An antibody Fv against a bacterial pathogenicity locus protein

The binder covers a mostly helical surface of a bacterial protein annotated as Pathogenicity locus. Isoleucines and a tyrosine give this patch a hydrophobic part, with charged and polar residues alongside. Every structure and outcome described here comes from computational prediction, and none has been measured.

Target sequence: MSKPVKHPLTIIPGVGKSIAQDLIHIGIHQVSDLSDKNPEELYQISNKYAGVIQDRCLLYVFRCAVYFAQTTQPQPELLKWWNWKD

Starting Fv: VH: EVQLVESGGGLVQPGGSLRLSCAASGFTFSPSQMNWVRQAPGKGLEWVGEIKPASKSGTTHYAESVKGRFTISRDDSKNSLYLQMNSLKTEDTAVYYCARLTVGFDSSGSALFGFDPWGQGTTVTVSS VL: DIVMTQTPLSLSVTPGQPASISCKSSQSFLRYYGKKFLNWVLQKPGQSPQRLIYEVSKRASGVPDRFSGSGSGTDFTLKISRVEAEDVGVYYCMQIQKRYTFGQGTKLEIK

Predicted complex (target, then binder):
Amino acid sequence: MSKPVKHPLTIIPGVGKSIAQDLIHIGIHQVSDLSDKNPEELYQISNKYAGVIQDRCLLYVFRCAVYFAQTTQPQPELLKWWNWKD
Amino acid sequence: EVQLVESGGGLVQPGGSLRLSCAASGFTFSPSQMNWVRQAPGKGLEWVGEIKPASKSGTTHYAESVKGRFTISRDDSKNSLYLQMNSLKTEDTAVYYCARLTVGFDSSGSALFGFDPWGQGTTVTVSS
Amino acid sequence: DIVMTQTPLSLSVTPGQPASISCKSSQSFLRYYGKKFLNWVLQKPGQSPQRLIYEVSKRASGVPDRFSGSGSGTDFTLKISRVEAEDVGVYYCMQIQKRYTFGQGTKLEIK
């Protein structure tokens, strides 16, 4: 079993190894790279990379991730990605 | 530094088979989506097919003109992309290019989707 | 499939003069993506294709600023403000919205 890659992106709530690798592949290498991103665009680009329309919960994770990247003292309730649903 | 080099082209009879290779260097190959594009003599570019990275199940898609006859594969340990061409027709005569689909954002936030780089091409001639 | 139609198919230009190439898609690009995945590709004589413009109007690395792209909806344009001898080749528009299709190509020659 290979060692897991420890990546700064996995500190983001809801971002595990798989999502972190996808983010790397679409050009997001560190948390600060998310600060100027639109979550809807991240979702659309991720869908294009994946070749399928992914579960909408991924968009909620991306909304939370952008907030996390933009906020120095995030509110605990807004670090729960499911609170970012439509 | 980023480079794709095709090989394996040649002369083959109609109904025959040929296998093309594309060697990649200067970038991380395994997460990359790869494509084959061809250009018949005196004609424009025609997309042939794609292969997703293994992290996306290595799924392949093909143009209708080649579906069922061509198979794209990859060997990530060798940084190599392949095109197996069976049941070749004279219409398959072309220069064959491999190309990486670059995916991401540029520094201004614009979507950076496109084929870059392209290989130099390898020529396939299907003739009796 | 999205069909890409280029006009003209051939263009002969005196050095220093402008050139303009039109590309029309058979479908408007989907708005739910928020991006227009329309590229321009250049194939110089005897060379492989190379990316010229991405996302309608953004120049690829190393592309001179005399090249500009524009467009919306189904209509897209590539302009060269002052054609130079090194600009000869075949220009293709390319959509990556649904699979990948190229225009027929526009051959640019020096008069």

Numbering is sequential along each chain, and binder residues are marked VH or VL. At the start, CDR-H3 lies against target I26, L42 and I45, CDR-H1 and CDR-H2 meet target Y49, and VL reaches target E41, Q44 and K48. Each trial is compared with the parent sequence, meaning the best design so far, and its mutations are discarded unless they improve on it.

Trial 1 changes A to L at VH position 111 and R to F at VL position 31, and is predicted to bind far worse. VH A111, in CDR-H3, rests on target I45, while VL R31, in CDR-L1, has no steady contact. Leucine may be too bulky, but the variant cannot be placed reliably and neither mutation is isolated.

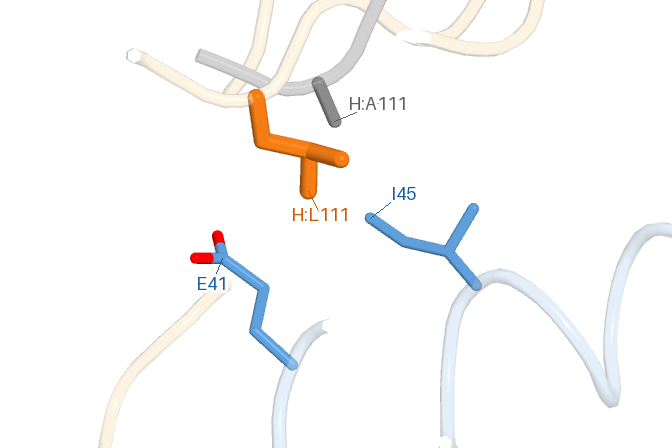
A to L at VH position 111, with the old side chain gray, the new one orange, and target E41 and I45 blue. The close-ups each come from a single predicted structure, whose polar contacts are dashed; the text follows the consensus of the predictions, so the two can differ.

Trial 2 combines P to D at VH position 31 with S to T at VH position 55, and the modelled interaction gets weaker. The CDR-H1 proline lies against target H25 and makes a backbone hydrogen bond to target Y49, which the CDR-H2 serine only grazes. The new pose is too uncertain to show what replaces these contacts.

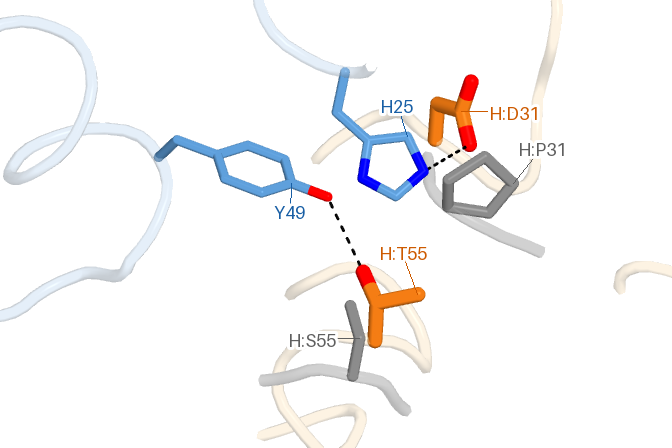
P to D at VH position 31 and S to T at VH position 55, with target H25 and Y49.

Trial 3, K to Y at VH position 56, gives a predicted loss. This CDR-H2 lysine forms a salt bridge with target D22 and leans on target Y49 and A50. Tyrosine gives up the charge pairing, and no dependable pose shows what its ring offers in return.

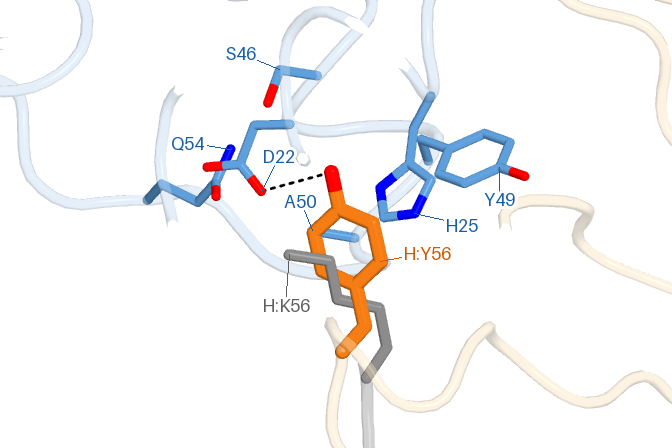
K to Y at VH position 56, near target D22, H25, Y49 and A50.

In trial 4, P to D at VH position 31 alone makes a poorer predicted binder. Its placement is uncertain, but this parent sequence may rely on proline's rigidity or its contact with target H25.

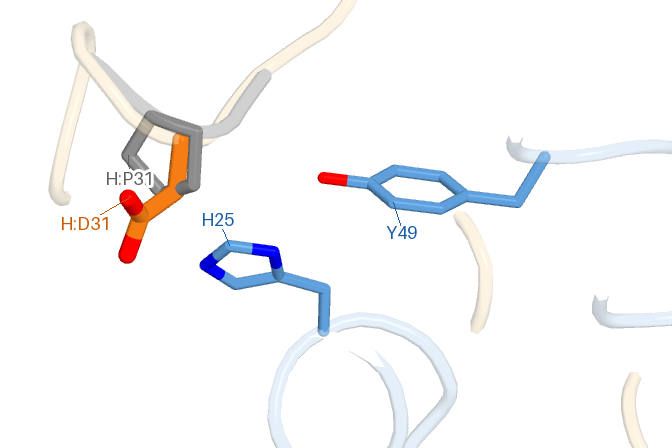
P to D at VH position 31, laid onto the earlier design's pose beside target H25 and Y49.

Trial 5, G to K at VH position 109, is predicted to be very damaging. The CDR-H3 glycine just brushes target E41. Although lysine could in principle pair with that acid, no clear pose emerges, perhaps because the loop cannot accommodate a long side chain here.

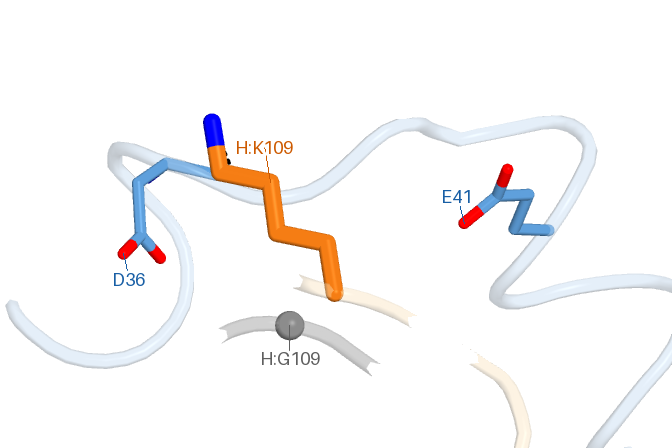
G to K at VH position 109, with target D36 and E41.

Trial 6 changes G to A at VH position 104 and brings a large predicted loss. This CDR-H3 glycine hardly meets target I26, and the variant has no reliable pose. Such sensitivity to one methyl group suggests a tight space or a backbone shape that needs glycine.

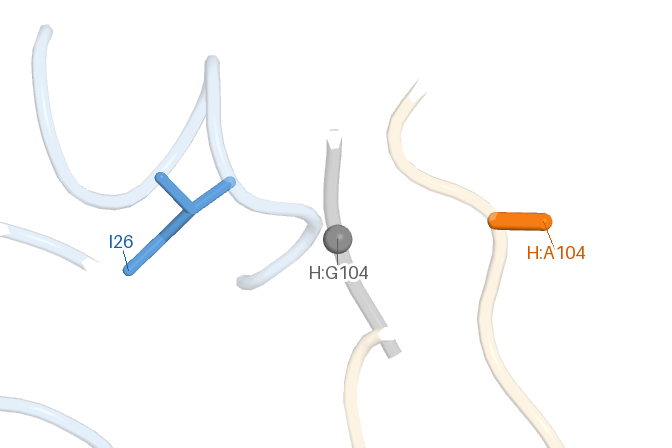
G to A at VH position 104, laid onto the earlier design's pose beside target I26.

Trial 7 pairs K to Y at VH position 56 with R to F at VL position 31, and the modelled interaction gets stronger. The tyrosine loses the salt bridge but covers target H25 as well as Y49 and A50. Nearby, VH K52 gains a hydrogen bond to the target Y49 backbone and VH S55 gains one to target H25, which VH P31 no longer rests on. VL Y32 trades a backbone hydrogen bond to target Q44 for packing against target K48.

Since the tyrosine alone is unfavorable in trial 3, VL F31 appears to make the difference. It has no steady target contact here, so the contacts do not explain how. Both mutations enter the parent sequence.

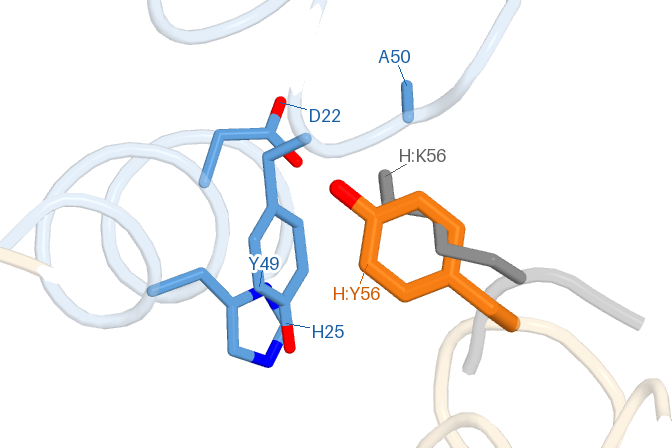
K to Y at VH position 56, with target D22, H25, Y49 and A50.

Trial 8, Q to L at VL position 97, is predicted to bind much worse. This CDR-L3 glutamine now makes only glancing contact with target K48, and the leucine variant cannot be positioned with confidence. The contacts leave the size of the loss unexplained.

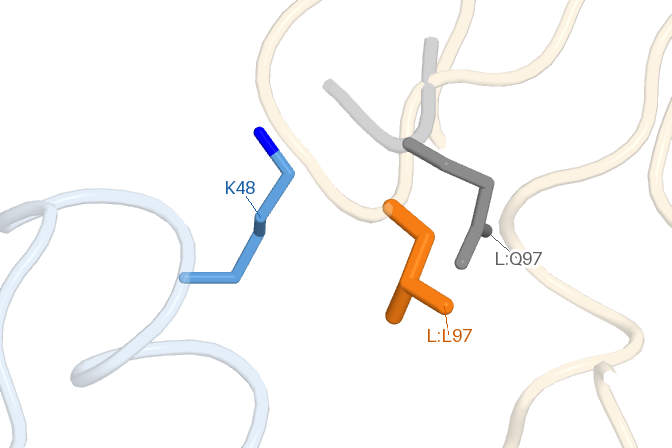
Q to L at VL position 97, beside target K48.

Trial 9 returns to P to D at VH position 31 and yields a predicted gain. Packing against target I24 replaces the backbone hydrogen bond to target Y49. Unlike in trial 4, the proline has already lost its contact with target H25, so replacing it may cost less. The aspartate is carried forward, showing that a mutation's effect can reverse as the surrounding design changes.

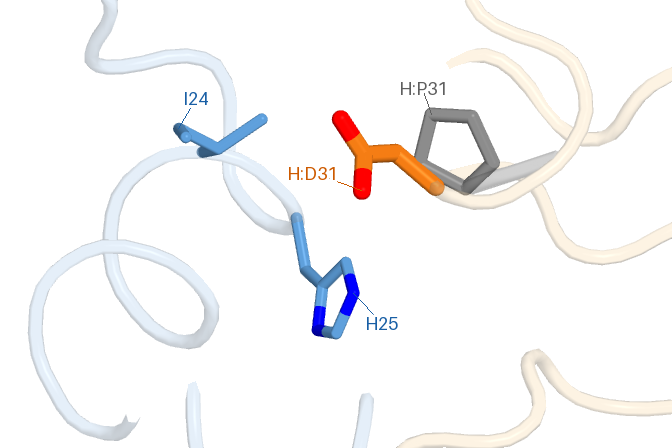
P to D at VH position 31, with target I24 and H25.

In trial 10, Y to G at VL position 33 is predicted to be tolerated, with no clear change. The CDR-L1 tyrosine hydrogen bonds to target N38 and lies against target E41 and Q44. Glycine instead makes a backbone hydrogen bond to target Q44, which may offset the missing ring. The parent sequence stays.

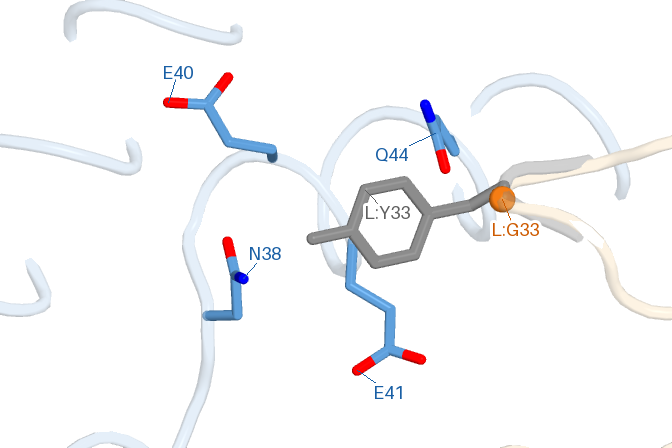
Y to G at VL position 33, with target N38, E40, E41 and Q44.

Trial 11 changes Y to V at VL position 32 and Y to N at VL position 33, leaving predicted binding about the same. VL position 32 shifts its packing from target K48 to Q44, while the asparagine loses the bond to target N38 and only skims E41 and Q44. Neither ring seems essential in this parent sequence, which is retained.

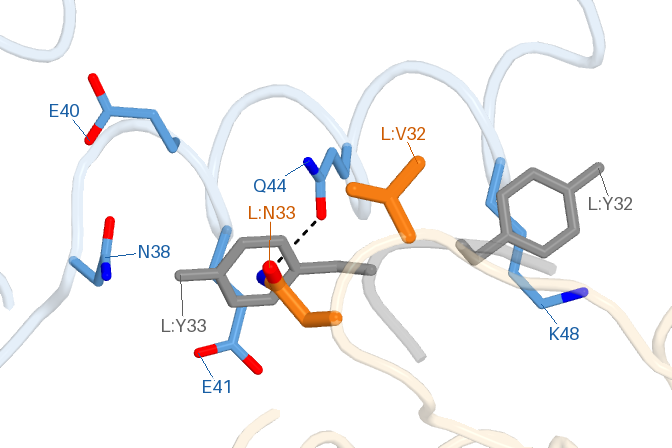
Y to V at VL position 32 and Y to N at VL position 33, near target N38, E41, Q44 and K48.

Trial 12, Y to L at VH position 56, is a poorer predicted binder. Leucine still covers target H25, Y49 and A50, and VH F105 gains contact with target I45. However, the hydrogen bond that tyrosine now makes to target D22 disappears, suggesting that hydrophobic bulk alone is insufficient here.

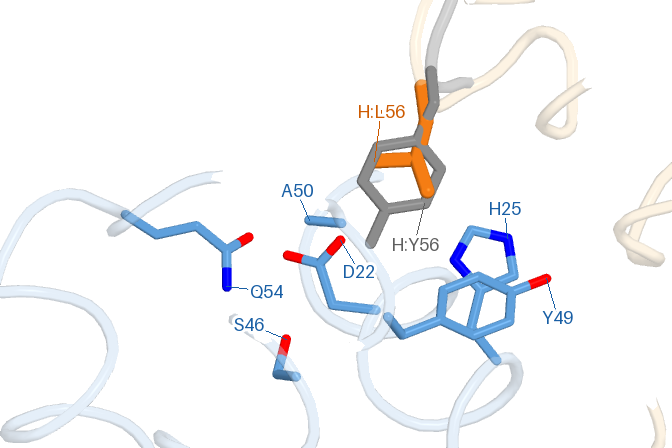
Y to L at VH position 56, near target D22, H25, Y49 and A50.

In trial 13, F to W at VH position 105 is predicted to be advantageous. The CDR-H3 phenylalanine sits against target I28, K37 and L42. Tryptophan keeps these contacts, adds target G27, E41 and I45, and hydrogen bonds to the target I26 backbone. Its larger ring probably fills the site better while supplying an NH donor that phenylalanine lacks. It joins the parent sequence.

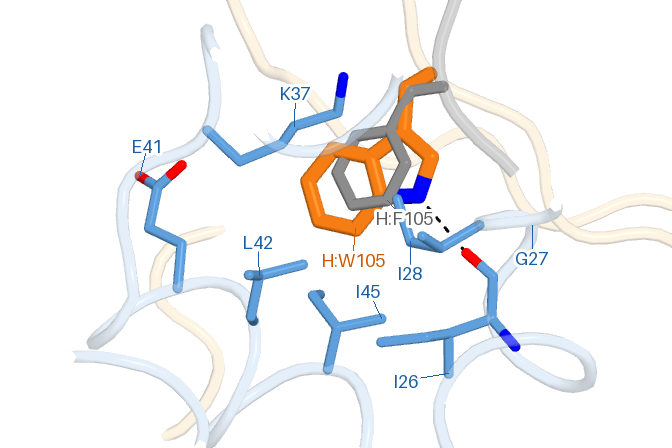
F to W at VH position 105, among target I26, G27, I28, K37, E41, L42 and I45.

Trial 14 combines Y to L at VH position 56 with G to L at VL position 34, and the modelled interaction gets much weaker. VH L56 loses both the bond to target D22 and the contact with target A50. VL position 34 has no steady contact before or after, so any added cost may come from altering the shape of CDR-L1.

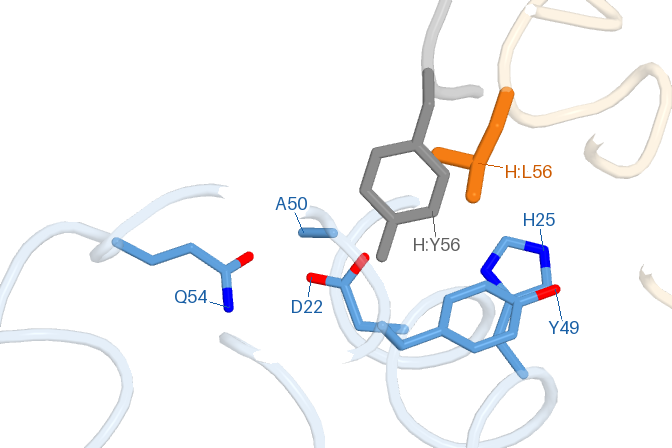
Y to L at VH position 56, with target D22, H25, Y49, A50 and Q54.

Trial 15 changes Q to T at VH position 33 and Y to G at VL position 33, and is predicted to bind better. In CDR-H1, threonine keeps the backbone hydrogen bond to target Y49 and adds another hydrogen bond to it, plausibly through its hydroxyl. The VL tyrosine by now only grazes target Q44, and glycine makes no steady contact. The added bond is a reasonable explanation, but the threonine is never tested alone. Both mutations are kept.

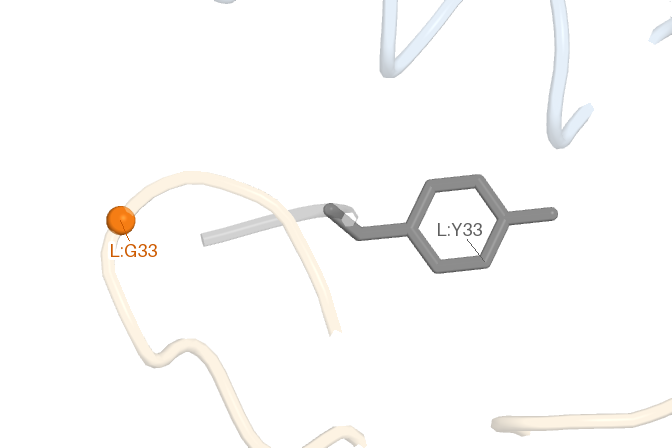
Y to G at VL position 33, with the old binder laid onto the new pose and no target residue close enough to draw.

Trial 16, Y to K at VL position 32 with K to F at VL position 35, produces a predicted loss. VL Y32 now hydrogen bonds to target N38 and lies along target E40, E41 and Q44, whereas lysine scarcely reaches Q44. VL F35 touches target E41 and I45 but cannot keep the salt bridge to E41. Elsewhere, VL F31 leaves target I45 and VH Y56 gains a hydrogen bond to target H25. The lost polar contacts may outweigh the additions.

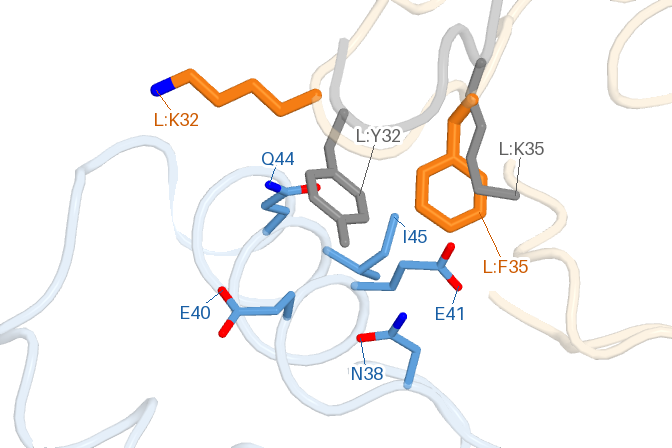
Y to K at VL position 32 and K to F at VL position 35, with target N38, E40, E41, Q44 and I45.

Trial 17 pairs F to W at VH position 113 with Y to K at VL position 32, making a far poorer predicted binder. The CDR-H3 tryptophan keeps target I45 and K48 and also reaches Y49, while the lysine retains only target Q44. VH L101 loses its packing against target Y49, VH T33 its backbone bond to that residue, and VH Y56 its bond to target D22. The larger ring may crowd its neighbors, though the lysine could share the blame.

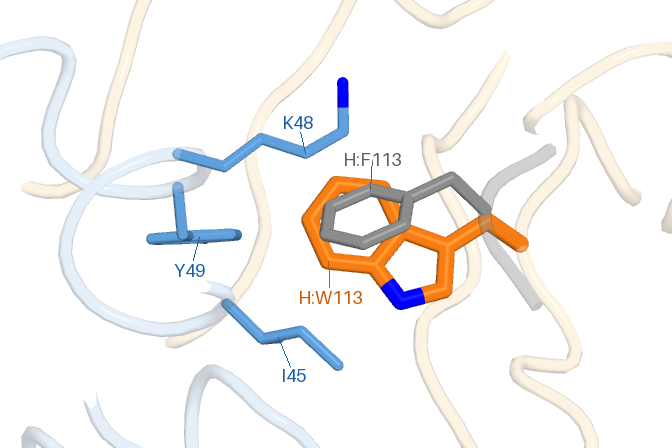
F to W at VH position 113, with target I45, K48 and Y49.

In trial 18, S to T at VH position 55 with F to W at VH position 113 is predicted to be damaging. Threonine keeps the hydrogen bond to target H25, packs against it and adds a bond to target Q21. VL Y32 and G33 also gain contacts, with target K48 and Q44 respectively. Yet as the tryptophan again reaches target Y49, VH L101 loses that residue, VH W105 loses target I28, and VH A111 loses target I45. Disturbed CDR-H3 packing fits both trials containing VH W113, although neither isolates it.

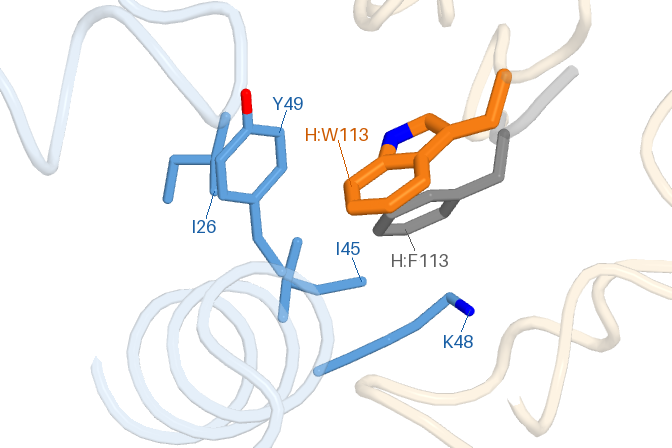
F to W at VH position 113, with target I26, I45, K48 and Y49.

The best design comes from trial 15 and is predicted to bind far better than the starting Fv. Its new residues are VH D31, T33, Y56 and W105, and VL F31 and G33.

Final Fv: VH: EVQLVESGGGLVQPGGSLRLSCAASGFTFSDSTMNWVRQAPGKGLEWVGEIKPASYSGTTHYAESVKGRFTISRDDSKNSLYLQMNSLKTEDTAVYYCARLTVGWDSSGSALFGFDPWGQGTTVTVSS VL: DIVMTQTPLSLSVTPGQPASISCKSSQSFLFYGGKKFLNWVLQKPGQSPQRLIYEVSKRASGVPDRFSGSGSGTDFTLKISRVEAEDVGVYYCMQIQKRYTFGQGTKLEIK

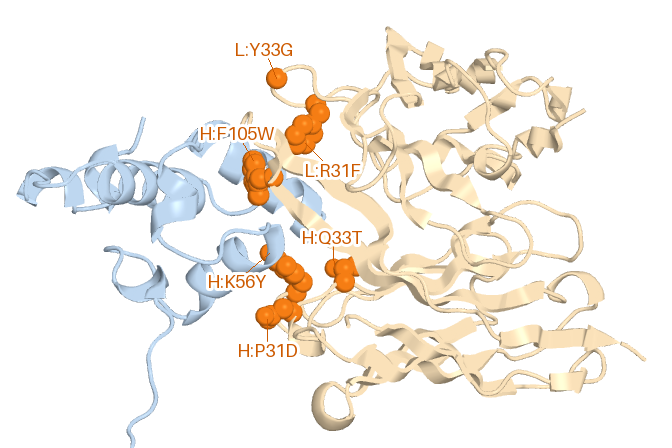
The whole final complex, with the target pale blue, the binder pale orange, and side chains that differ from the start as orange spheres.

Against this target, the predictions favor a closely fitted hydrophobic CDR-H3. Tryptophan at VH position 105 spans target I28, L42 and I45 and bonds to the I26 backbone, while VH L101, V103, A111 and F113 together cover target I26, I45, K48 and Y49. Around target H25 and Y49, they favor hydrogen bonding side chains at VH positions 33, 52 and 55, plus a tyrosine at VH position 56 that also reaches target D22. That tyrosine helps in company with VL F31, which ends up against target Q44, I45 and K48, and VH D31 helps only once both are present.

On the VL side, the favored design keeps Y32 by target N38, a positive K35 opposite target E41, and backbone bonds from I96 and Q97 to target K48, while VL position 33 needs no ring. The predictions argue against replacing VH G104 or G109, and against leucine at VH position 56 or VL position 97. On the less direct evidence of paired mutations, they also disfavor extra bulk at VH positions 111 and 113 and VL position 34, and lysine at VL position 32.